The target is a bacterial oxalate-binding protein.

Target sequence: MKEGTGMVVRSSEITPERISNMRGGKGEVEMAHLLSKEAMHNKARLFARMKLPPGSSVGLHKHEGEFEIYYILLGEGVFHDNGKDVPIKAGDVCFTDSGESHSIENTGNTDLEFLAVIILL

Starting nanobody, numbered sequentially along its chain: QVQLQESGGGLVQPGGSLRLSCAASGSISSIYDPGWYRQAPGKQREPVAISFADGTAYYAEPVKGRFTISRDNAQNKVYLQMNSLKPEDTAVYYCWLYLEDSERQSWGQGTQVTVSS

Structure prediction before any mutation:
């Protein structure tokens, strides 16, 4: 193995898992882990592609000692940000800092897909 | 695995009170954030109250000032005190928790609350 050489994780090797009522949310969502916490040197605990069918959501939760970023790839929905509902669409970035709570819901009629990253402080 | 068992549901008149209890047992190896959720007929499950690890709580707008979530960590119990109940509070109420270090969630079986005159 060459030092400093990265690797490609092939899409065919990534298996999504289905999660019902994730974080107390609606419906069934898909989470595909893109890299392990170990591969990210324990600096991040999540790097995943999320897929939320219409009407599904990731329920309200709070982050402590970490922050989370969503980068919206496809679709539209609503991001609940500290008590406010904010419409979001492809290309948008959602940021939730330590001590803050959030949720995200697909209010559209197509799949909502985004990357989710949780960085440890 | 963590097992959750709800109790305290039932039939109550409008304006009445109920106290829901949730007992958590099993392999509780980390901090958890218990919550109460409800599902009315023909509707999707929604959050009612969540007790966060930092000591703060979330309450859904329709229940603010009427419902109070509390916990007894020594006994692994979570409570929902429901006061001034209204017919729109009629639902199956579910206890929920999330184990942060294992990223696993658990749901109870639900307890029916019916508010009817």
């Amino acid at each position: 193995m060459k030092e400093g050489t990265g690797m490609v994780v092939r899409s065919s090797e990534i298996t999504p898992e289905r999660i019902s009522n994730m974080r107390g949310g609606k419906g069934e969502v898909e989470m595909a882990h893109l890299l392990s916490k170990e591969a990210m040197h324990n600096k991040a605990r999540l790097f995943a592609r999320m897929k939320l069918p219409p009407g599904s959501s990731v329920g309200l939760h709070k982050h402590e000692g970490e922050f989370e970023i969503y980068y919206i790839l496809l679709g539209e929905g609503v991001f609940h940000d500290n008590g406010k509902d904010v419409p979001i669409k492809a290309g948008d970035v959602c940021f939730t800092d330590s001590g803050e709570s959030h949720s995200i819901e697909n209010t559209g009629n197509t799949d909502l897909e985004f990357l989710a990253v949780i960085i440890l402080l | 695995q963590v097992q959750l068992q709800e109790s305290g549901g039932g039939l109550v008149q409008p304006g009445g009170s109920l106290r829901l209890s949730c007992a958590a047992s099993g392999s509780i190896s980390s901090i958890y954030d218990p919550g109460w959720y409800r599902q009315a007929p023909g509707k999707q499950r929604e959050p009612v109250a969540i007790s966060f690890a930092d000591g703060t709580a979330y309450y859904a707008e329709p229940v603010k000032g009427r419902f109070t979530i509390s916990r007894d960590n020594a006994q692994n119990k979570v409570y929902l005190q429901m006061n001034s109940l209204k017919p729109e509070d009629t639902a199956v109420y579910y206890c929920w928790l999330y184990l942060e270090d294992s990223e696993r969630q658990s749901w109870g079986q639900g307890t029916q609350v019916t508010v009817s005159s």

All structures and binding effects here are computed predictions, not measurements.

Q: How does Asp54Phe, in the nanobody's CDR2, rate as a change to binding?

A: Harmful, the prediction says. Neither the starting design nor this variant settles into a reliable pose on the target, so contacts cannot explain the difference. The starting design stays.

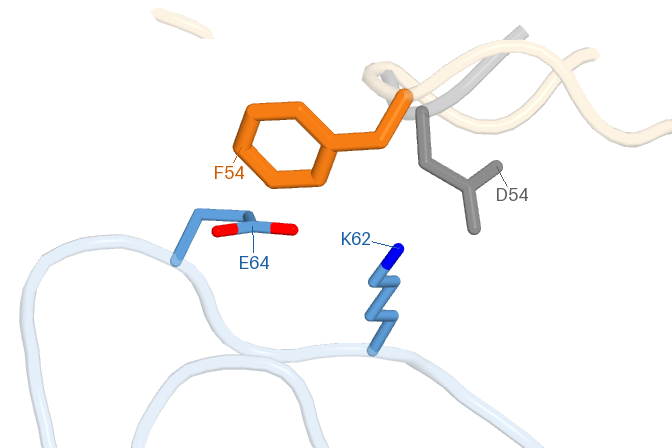
Asp54Phe near target Lys62 and Glu64, with the old binder laid onto the new pose, the old side chain gray, the new one orange and target residues blue. The close-ups each come from a single predicted structure, whose polar contacts are dashed; a bond that most other predictions lack is treated as absent in the text.

Q: May I ask whether Asp54Thr is bad news for binding?

A: Yes, it is predicted to be. Threonine replaces the negative charge with a small polar group, but the binder's placement remains uncertain and offers no structural explanation. Asp54 is kept.

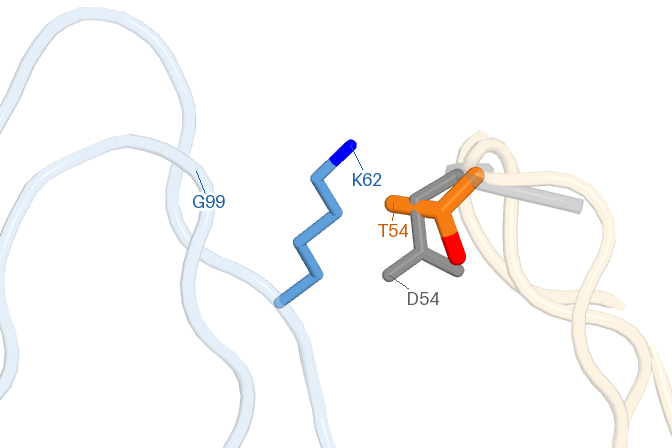
Asp54Thr near target Lys62 and Gly99, with the old binder overlaid on the new pose.

Q: Does Trp96Asn, at the base of CDR3, sacrifice binding strength?

A: No, predicted strength improves. The binder now takes up a defined position, although Asn96 makes no lasting contact with the target. Perhaps the bulky tryptophan obstructs the approach or holds the loop in an unsuitable shape. This variant becomes the best design so far.

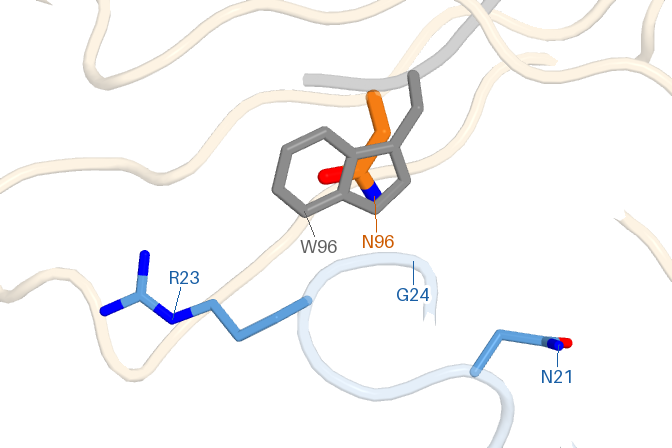
Trp96Asn with target Asn21, Arg23 and Gly24.

Q: Where does Asp54Gly land relative to the best design so far?

A: Below it in predicted binding. Binder Asp54 lies against target Lys62 and forms a salt bridge with it, despite the like charge of target Glu64 nearby. Glycine holds neither residue. Binder Asp33 and Ala53 gain hydrogen bonds to Lys62, and Ala53 meets Glu64, but these apparently do not repay the loss. The swap is dropped.

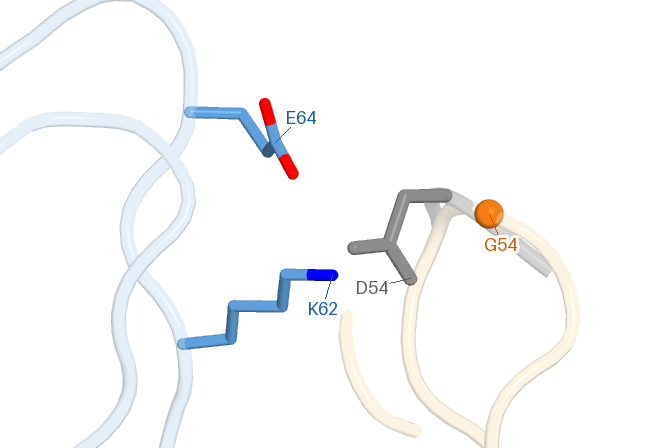
Asp54Gly beside target Lys62 and Glu64.

Q: Compare the CDR2 variant Tyr58Lys with the best design so far: which binds more tightly?

A: The best design so far, by a wide predicted margin. Binder Tyr58 rests on target Leu60, and with lysine there the complex has no dependable arrangement. A flexible, charged chain is probably a poor substitute for a ring covering a hydrophobic side chain.

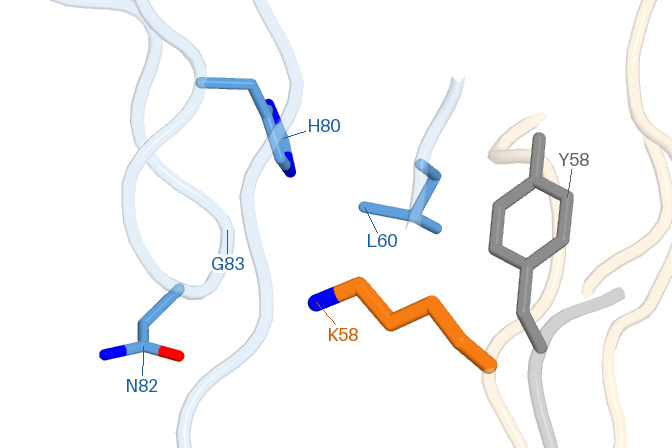
Tyr58Lys with target Leu60, His80, Asn82 and Gly83.

Q: For Ser102Trp, in CDR3, what is the direction of any change in binding?

A: No clear change is predicted. Ser102 hydrogen-bonds to target Arg23 and Arg45, whereas tryptophan only grazes Arg23, and binder Glu103 also loses its salt bridge to Arg45. The contacts do not explain why these losses cost so little. Ser102 stays.

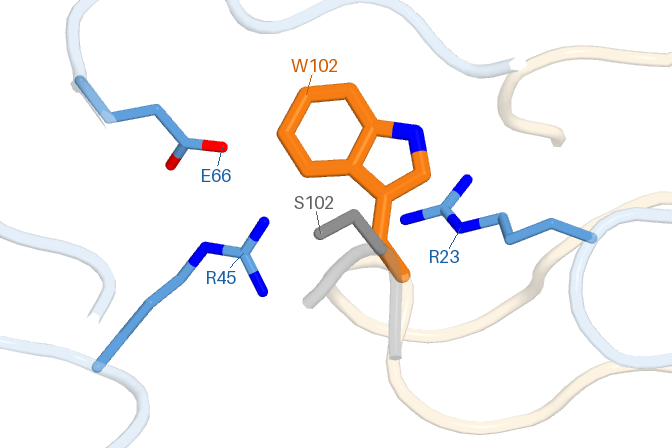
Ser102Trp near target Arg23, Arg45 and Glu66.

Q: How does Asp54Ser rate as a change to binding?

A: Very harmful, according to the prediction. Serine can form hydrogen bonds but cannot replace the salt bridge to target Lys62, and the binder no longer docks convincingly. Together with the earlier swaps here, this suggests that the charge matters more than being small or polar. Asp54 remains.

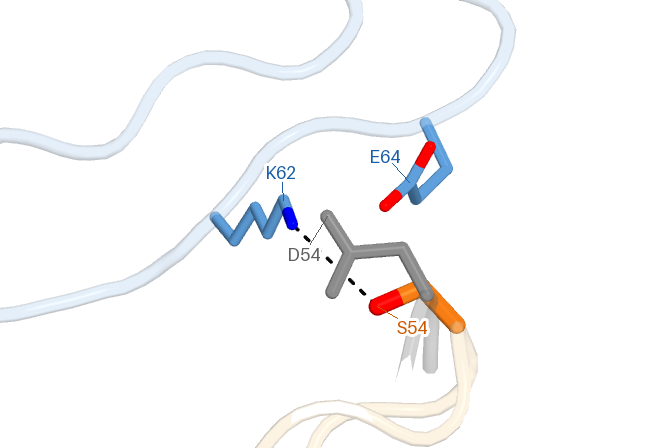
Asp54Ser beside target Lys62 and Glu64.

Q: Is Tyr98Asp, in CDR3, bad news for binding?

A: No, it is predicted to be neither good nor bad. Tyr98 lies along target Arg23 and hydrogen-bonds to its backbone. Aspartate stays against that arginine and forms a salt bridge instead, while binder Gln105 loses its hydrogen bonds to the target backbone. Gain and loss plausibly cancel, and Tyr98 is retained.

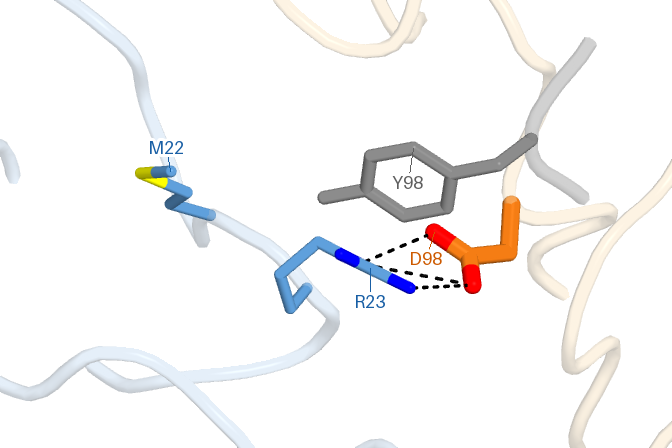
Tyr98Asp with target Met22 and Arg23.

Q: Does Gln105Phe, in CDR3, sacrifice binding strength?

A: Yes, a great deal of predicted strength is lost. Gln105 hydrogen-bonds to the backbone of target Ser20, Asn21 and Arg23. A phenyl ring cannot make such bonds, and no reliable pose emerges. This stretch of exposed backbone seems better suited to an amide than to a bulky nonpolar group, and Gln105 stays.

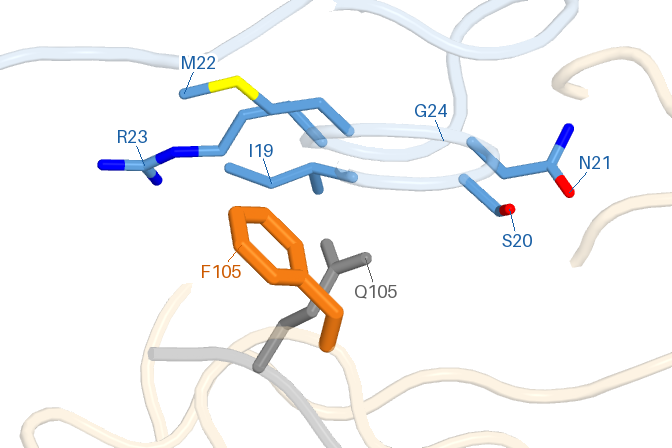
Gln105Phe along the target stretch from Ile19 to Gly24.

Q: Where does Asp33Ser, in CDR1, land relative to the best design so far?

A: Far above it in predicted binding. Asp33 only brushes target Arg23, His61 and Lys62, and serine has no steady partner. The gains appear in CDR3: Tyr98 now meets target Met22, while Glu100 gains a salt bridge to target Arg23 and a backbone hydrogen bond to target Arg45. Removing a charge that lacks a good partner may let the neighboring loop seat better. Ser33 is carried forward with Asn96.

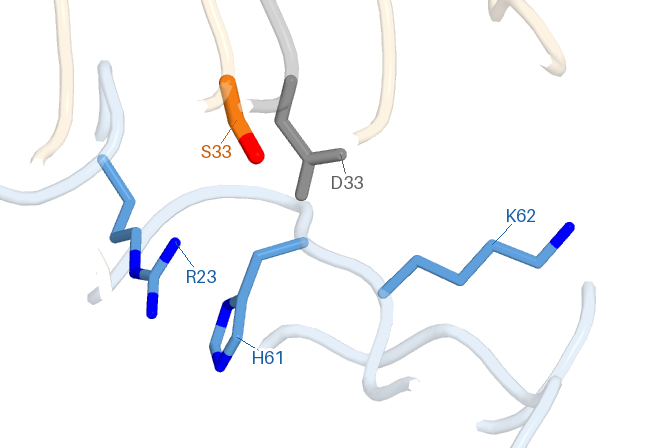
Asp33Ser near target Arg23, His61 and Lys62.

Q: Which binds more tightly, the CDR3 variant Asp101Tyr or the best design so far?

A: The best design so far is predicted to. Asp101 has only glancing contact with target Lys37 and Arg45, while tyrosine leans against Arg45. Opposite charges attract without close contact, so the aspartate may be worth more near these basic residues than the added packing.

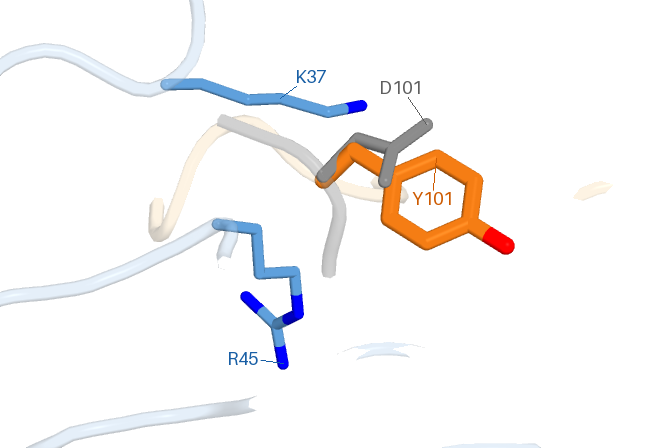
Asp101Tyr with target Lys37 and Arg45.

Q: For Ile31Gly, Thr56Asp, Asp101Tyr and Glu103Asp together, which way does binding move, if at all?

A: Downward, in the prediction. Binder position 31, in CDR1, has no steady contact either way. In CDR2, position 56 exchanges a hydrogen bond to target Lys62 for a salt bridge. In CDR3, Tyr101 loses the aspartate's faint contacts, and the shorter Asp103 bridges only to target Arg45, where glutamate also reaches Arg23. Asp101Tyr is unfavorable alone and may contribute, but this trial cannot apportion the loss. All four are dropped.

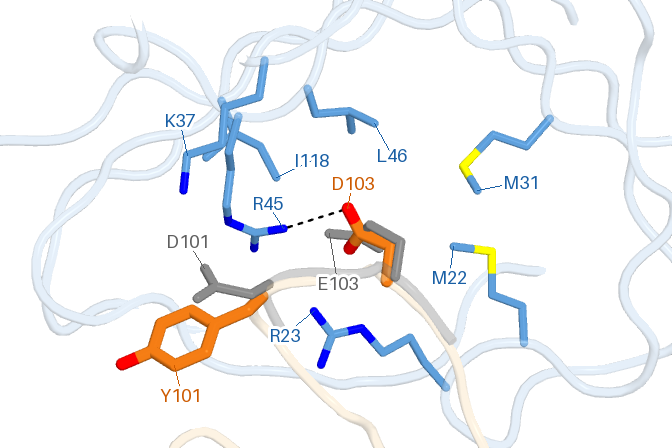
Glu103Asp and Asp101Tyr among target residues including Arg23, Lys37 and Arg45.

Q: How does the combination of Phe52Asp, Tyr98Glu, Asp101Trp and Gln105Glu rate?

A: Very harmful to predicted binding. Beforehand, Phe52 in CDR2 sits against target His61 and Lys62, Tyr98 covers target Met22 and Arg23, Asp101 skirts the basic residues, and Gln105 bonds to the target backbone. Afterward, the binder cannot be placed with confidence. Losing both aromatic contacts may matter, though no swap is isolated. None is kept.

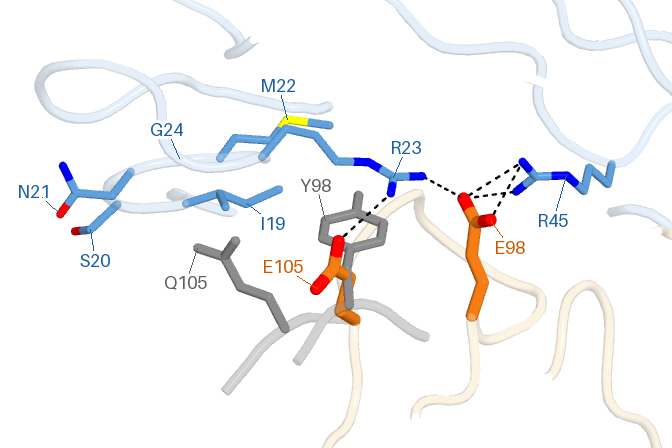
Gln105Glu and Tyr98Glu with target Ile19 through Gly24 and Arg45.

Q: May I ask whether Asp54Tyr is bad news for binding?

A: Yes, modelled binding weakens. Tyrosine keeps contact with target Glu64 and removes the like-charge pairing there, but gives up both the packing and the salt bridge with target Lys62. The attraction to the lysine appears to outweigh the repulsion from the glutamate. Asp54 stays.

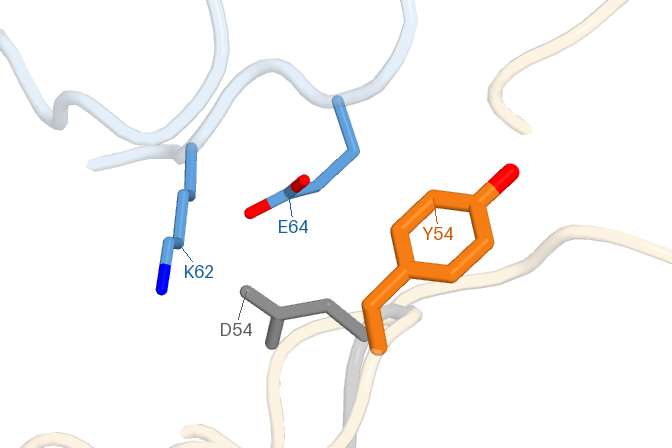
Asp54Tyr beside target Lys62 and Glu64.

Q: Does combining Ile50Leu, Tyr98His, Asp101Glu and Arg104Gln sacrifice binding strength?

A: Yes, predicted strength falls sharply. Leu50 in CDR2 sits more fully on target Leu60, His98 hydrogen-bonds to target Arg23 but leaves Met22, and Glu101 only skims target Arg45. Gln104 in CDR3 loses the salt bridge to target Glu17.

Elsewhere, binder Glu103 gains contact with target Met22 and Met31, but Asp54 slips off target Glu64 and Glu100 loses its bridges to both arginines. The lost charge pairs are a plausible cause, though no single swap can be blamed. The set is discarded.

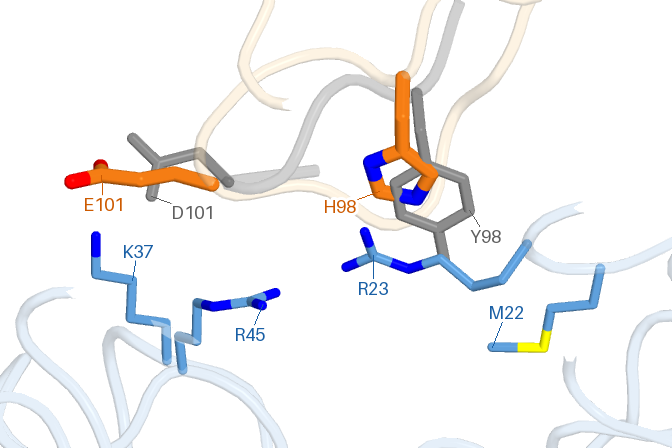
Tyr98His and Asp101Glu with target Met22, Arg23, Lys37 and Arg45.

Q: Where does Asp101Leu land relative to the best design so far?

A: Below it, as computed. Leucine keeps a faint contact with target Arg45 and loses the one with Lys37. As with tyrosine, the likely cost is the removal of a negative charge from positive surroundings. Asp101 is kept.

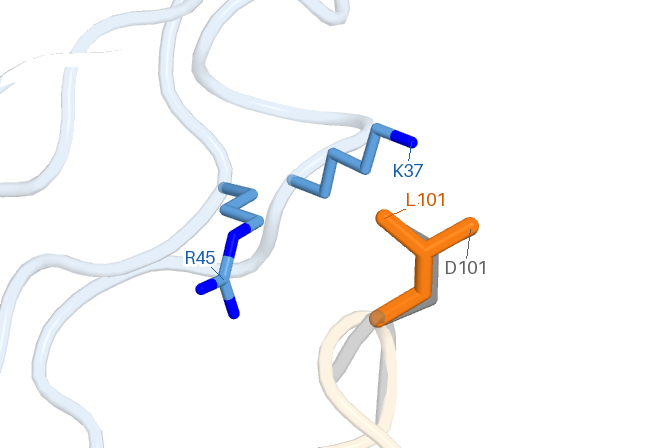
Asp101Leu near target Lys37 and Arg45.

Q: Compare the CDR3 variant Glu100Trp with the best design so far: which binds more tightly?

A: The best design so far, and the predicted gap is large. Glu100 forms salt bridges with target Arg23 and Arg45, and its backbone hydrogen-bonds to Arg45. Tryptophan instead lies against target Arg45 and Leu120 and hydrogen-bonds to Glu66. Binder Phe52, Asp54 and Tyr98 also lose their packing against target His61, Lys62 and Met22, respectively, which suggests that the glutamate helps position the whole interface.

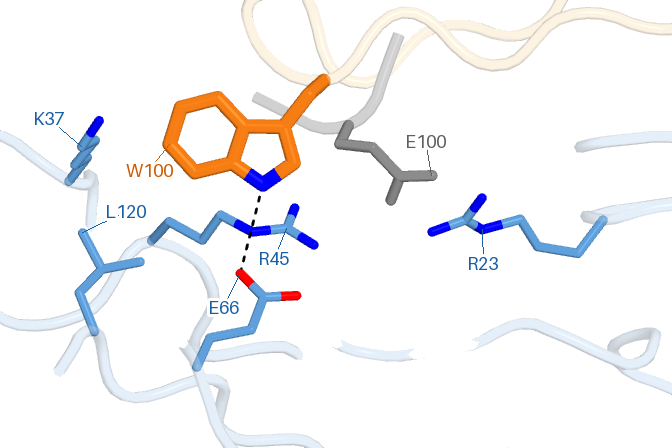
Glu100Trp with target Arg23, Lys37, Arg45, Glu66 and Leu120.

Q: For Tyr98Arg, what is the direction of any change in binding?

A: Steeply downward, by prediction. Arginine still touches target Arg23 but leaves Met22 and brings a positive charge close to Arg23 and Arg45. Binder Glu100 loses its bridge to Arg23 and its backbone bond to Arg45, and Asp54 comes off target Glu64. Since aspartate is tolerated here in an earlier trial, charge repulsion is the likely explanation. Tyr98 stays.

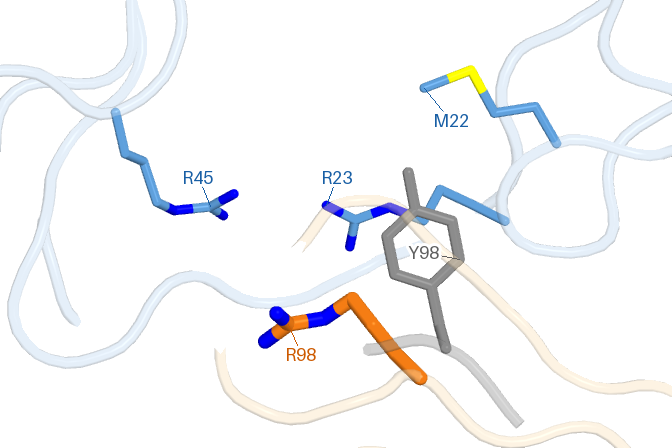
Tyr98Arg near target Met22, Arg23 and Arg45.

Q: How does the combination of Ile31Ser, Thr56Ser, Asn96Leu and Arg104Lys rate?

A: Beneficial, the prediction says. Position 31 still has no steady partner, Ser56 preserves the hydrogen bond to target Lys62, and Lys104 preserves the salt bridge to target Glu17. Leu96 rests against target Arg23, a contact that asparagine lacks. Leucine may fill that space without tryptophan's bulk, but the improvement can only be credited to the group. All four swaps are kept.

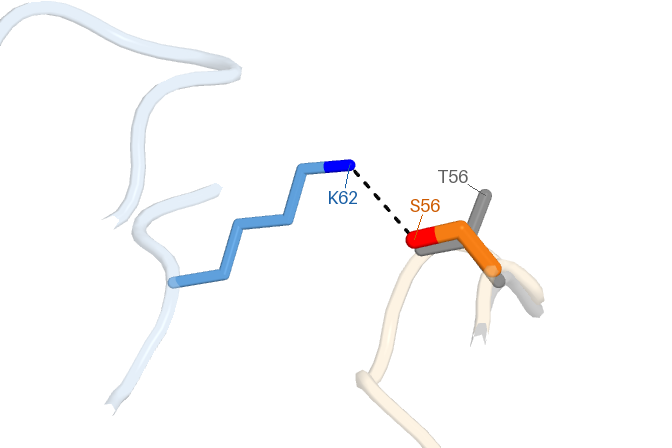
Thr56Ser beside target Lys62.

The best design overall carries Ile31Ser, Asp33Ser, Thr56Ser, Trp96Leu and Arg104Lys. It is predicted to bind far better than the starting nanobody, with a confidently modelled interface.

Final sequence: QVQLQESGGGLVQPGGSLRLSCAASGSISSSYSPGWYRQAPGKQREPVAISFADGSAYYAEPVKGRFTISRDNAQNKVYLQMNSLKPEDTAVYYCLLYLEDSEKQSWGQGTQVTVSS

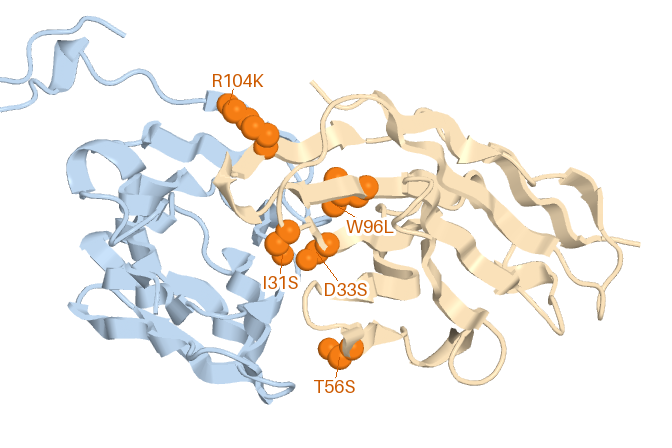
The final complex, with the target pale blue, the binder pale orange and side chains that differ from the start as orange spheres.

Against this target, the predictions favor a binder that puts acidic side chains where they can pair with basic ones: Glu100 with target Arg23 and Arg45, Glu103 with Arg45, and Asp54 with Lys62. Asp101 is preferred to tyrosine or leucine even though its contacts are faint. A basic side chain at binder position 104 complements target Glu17, and a small hydroxyl-bearing one at 56 hydrogen-bonds to Lys62.

Around these pairs, the favored design supplies nonpolar surface. Binder Ile50, Phe52 and Tyr58 gather on target Leu60, Leu96 and Tyr98 lie against target Arg23, and the framework residues Tyr37 and Trp107 meet target Gly24. The amide of binder Gln105 holds the backbone from target Ser20 to Arg23.

The predictions argue against removing the negative charge at binder positions 54, 100 or 101, placing a positive charge at 58 or 98, and using tryptophan at 96 or phenylalanine at 105. They do not favor acidic residues everywhere, however: at position 33, where aspartate finds no firm partner, a small neutral serine does far better.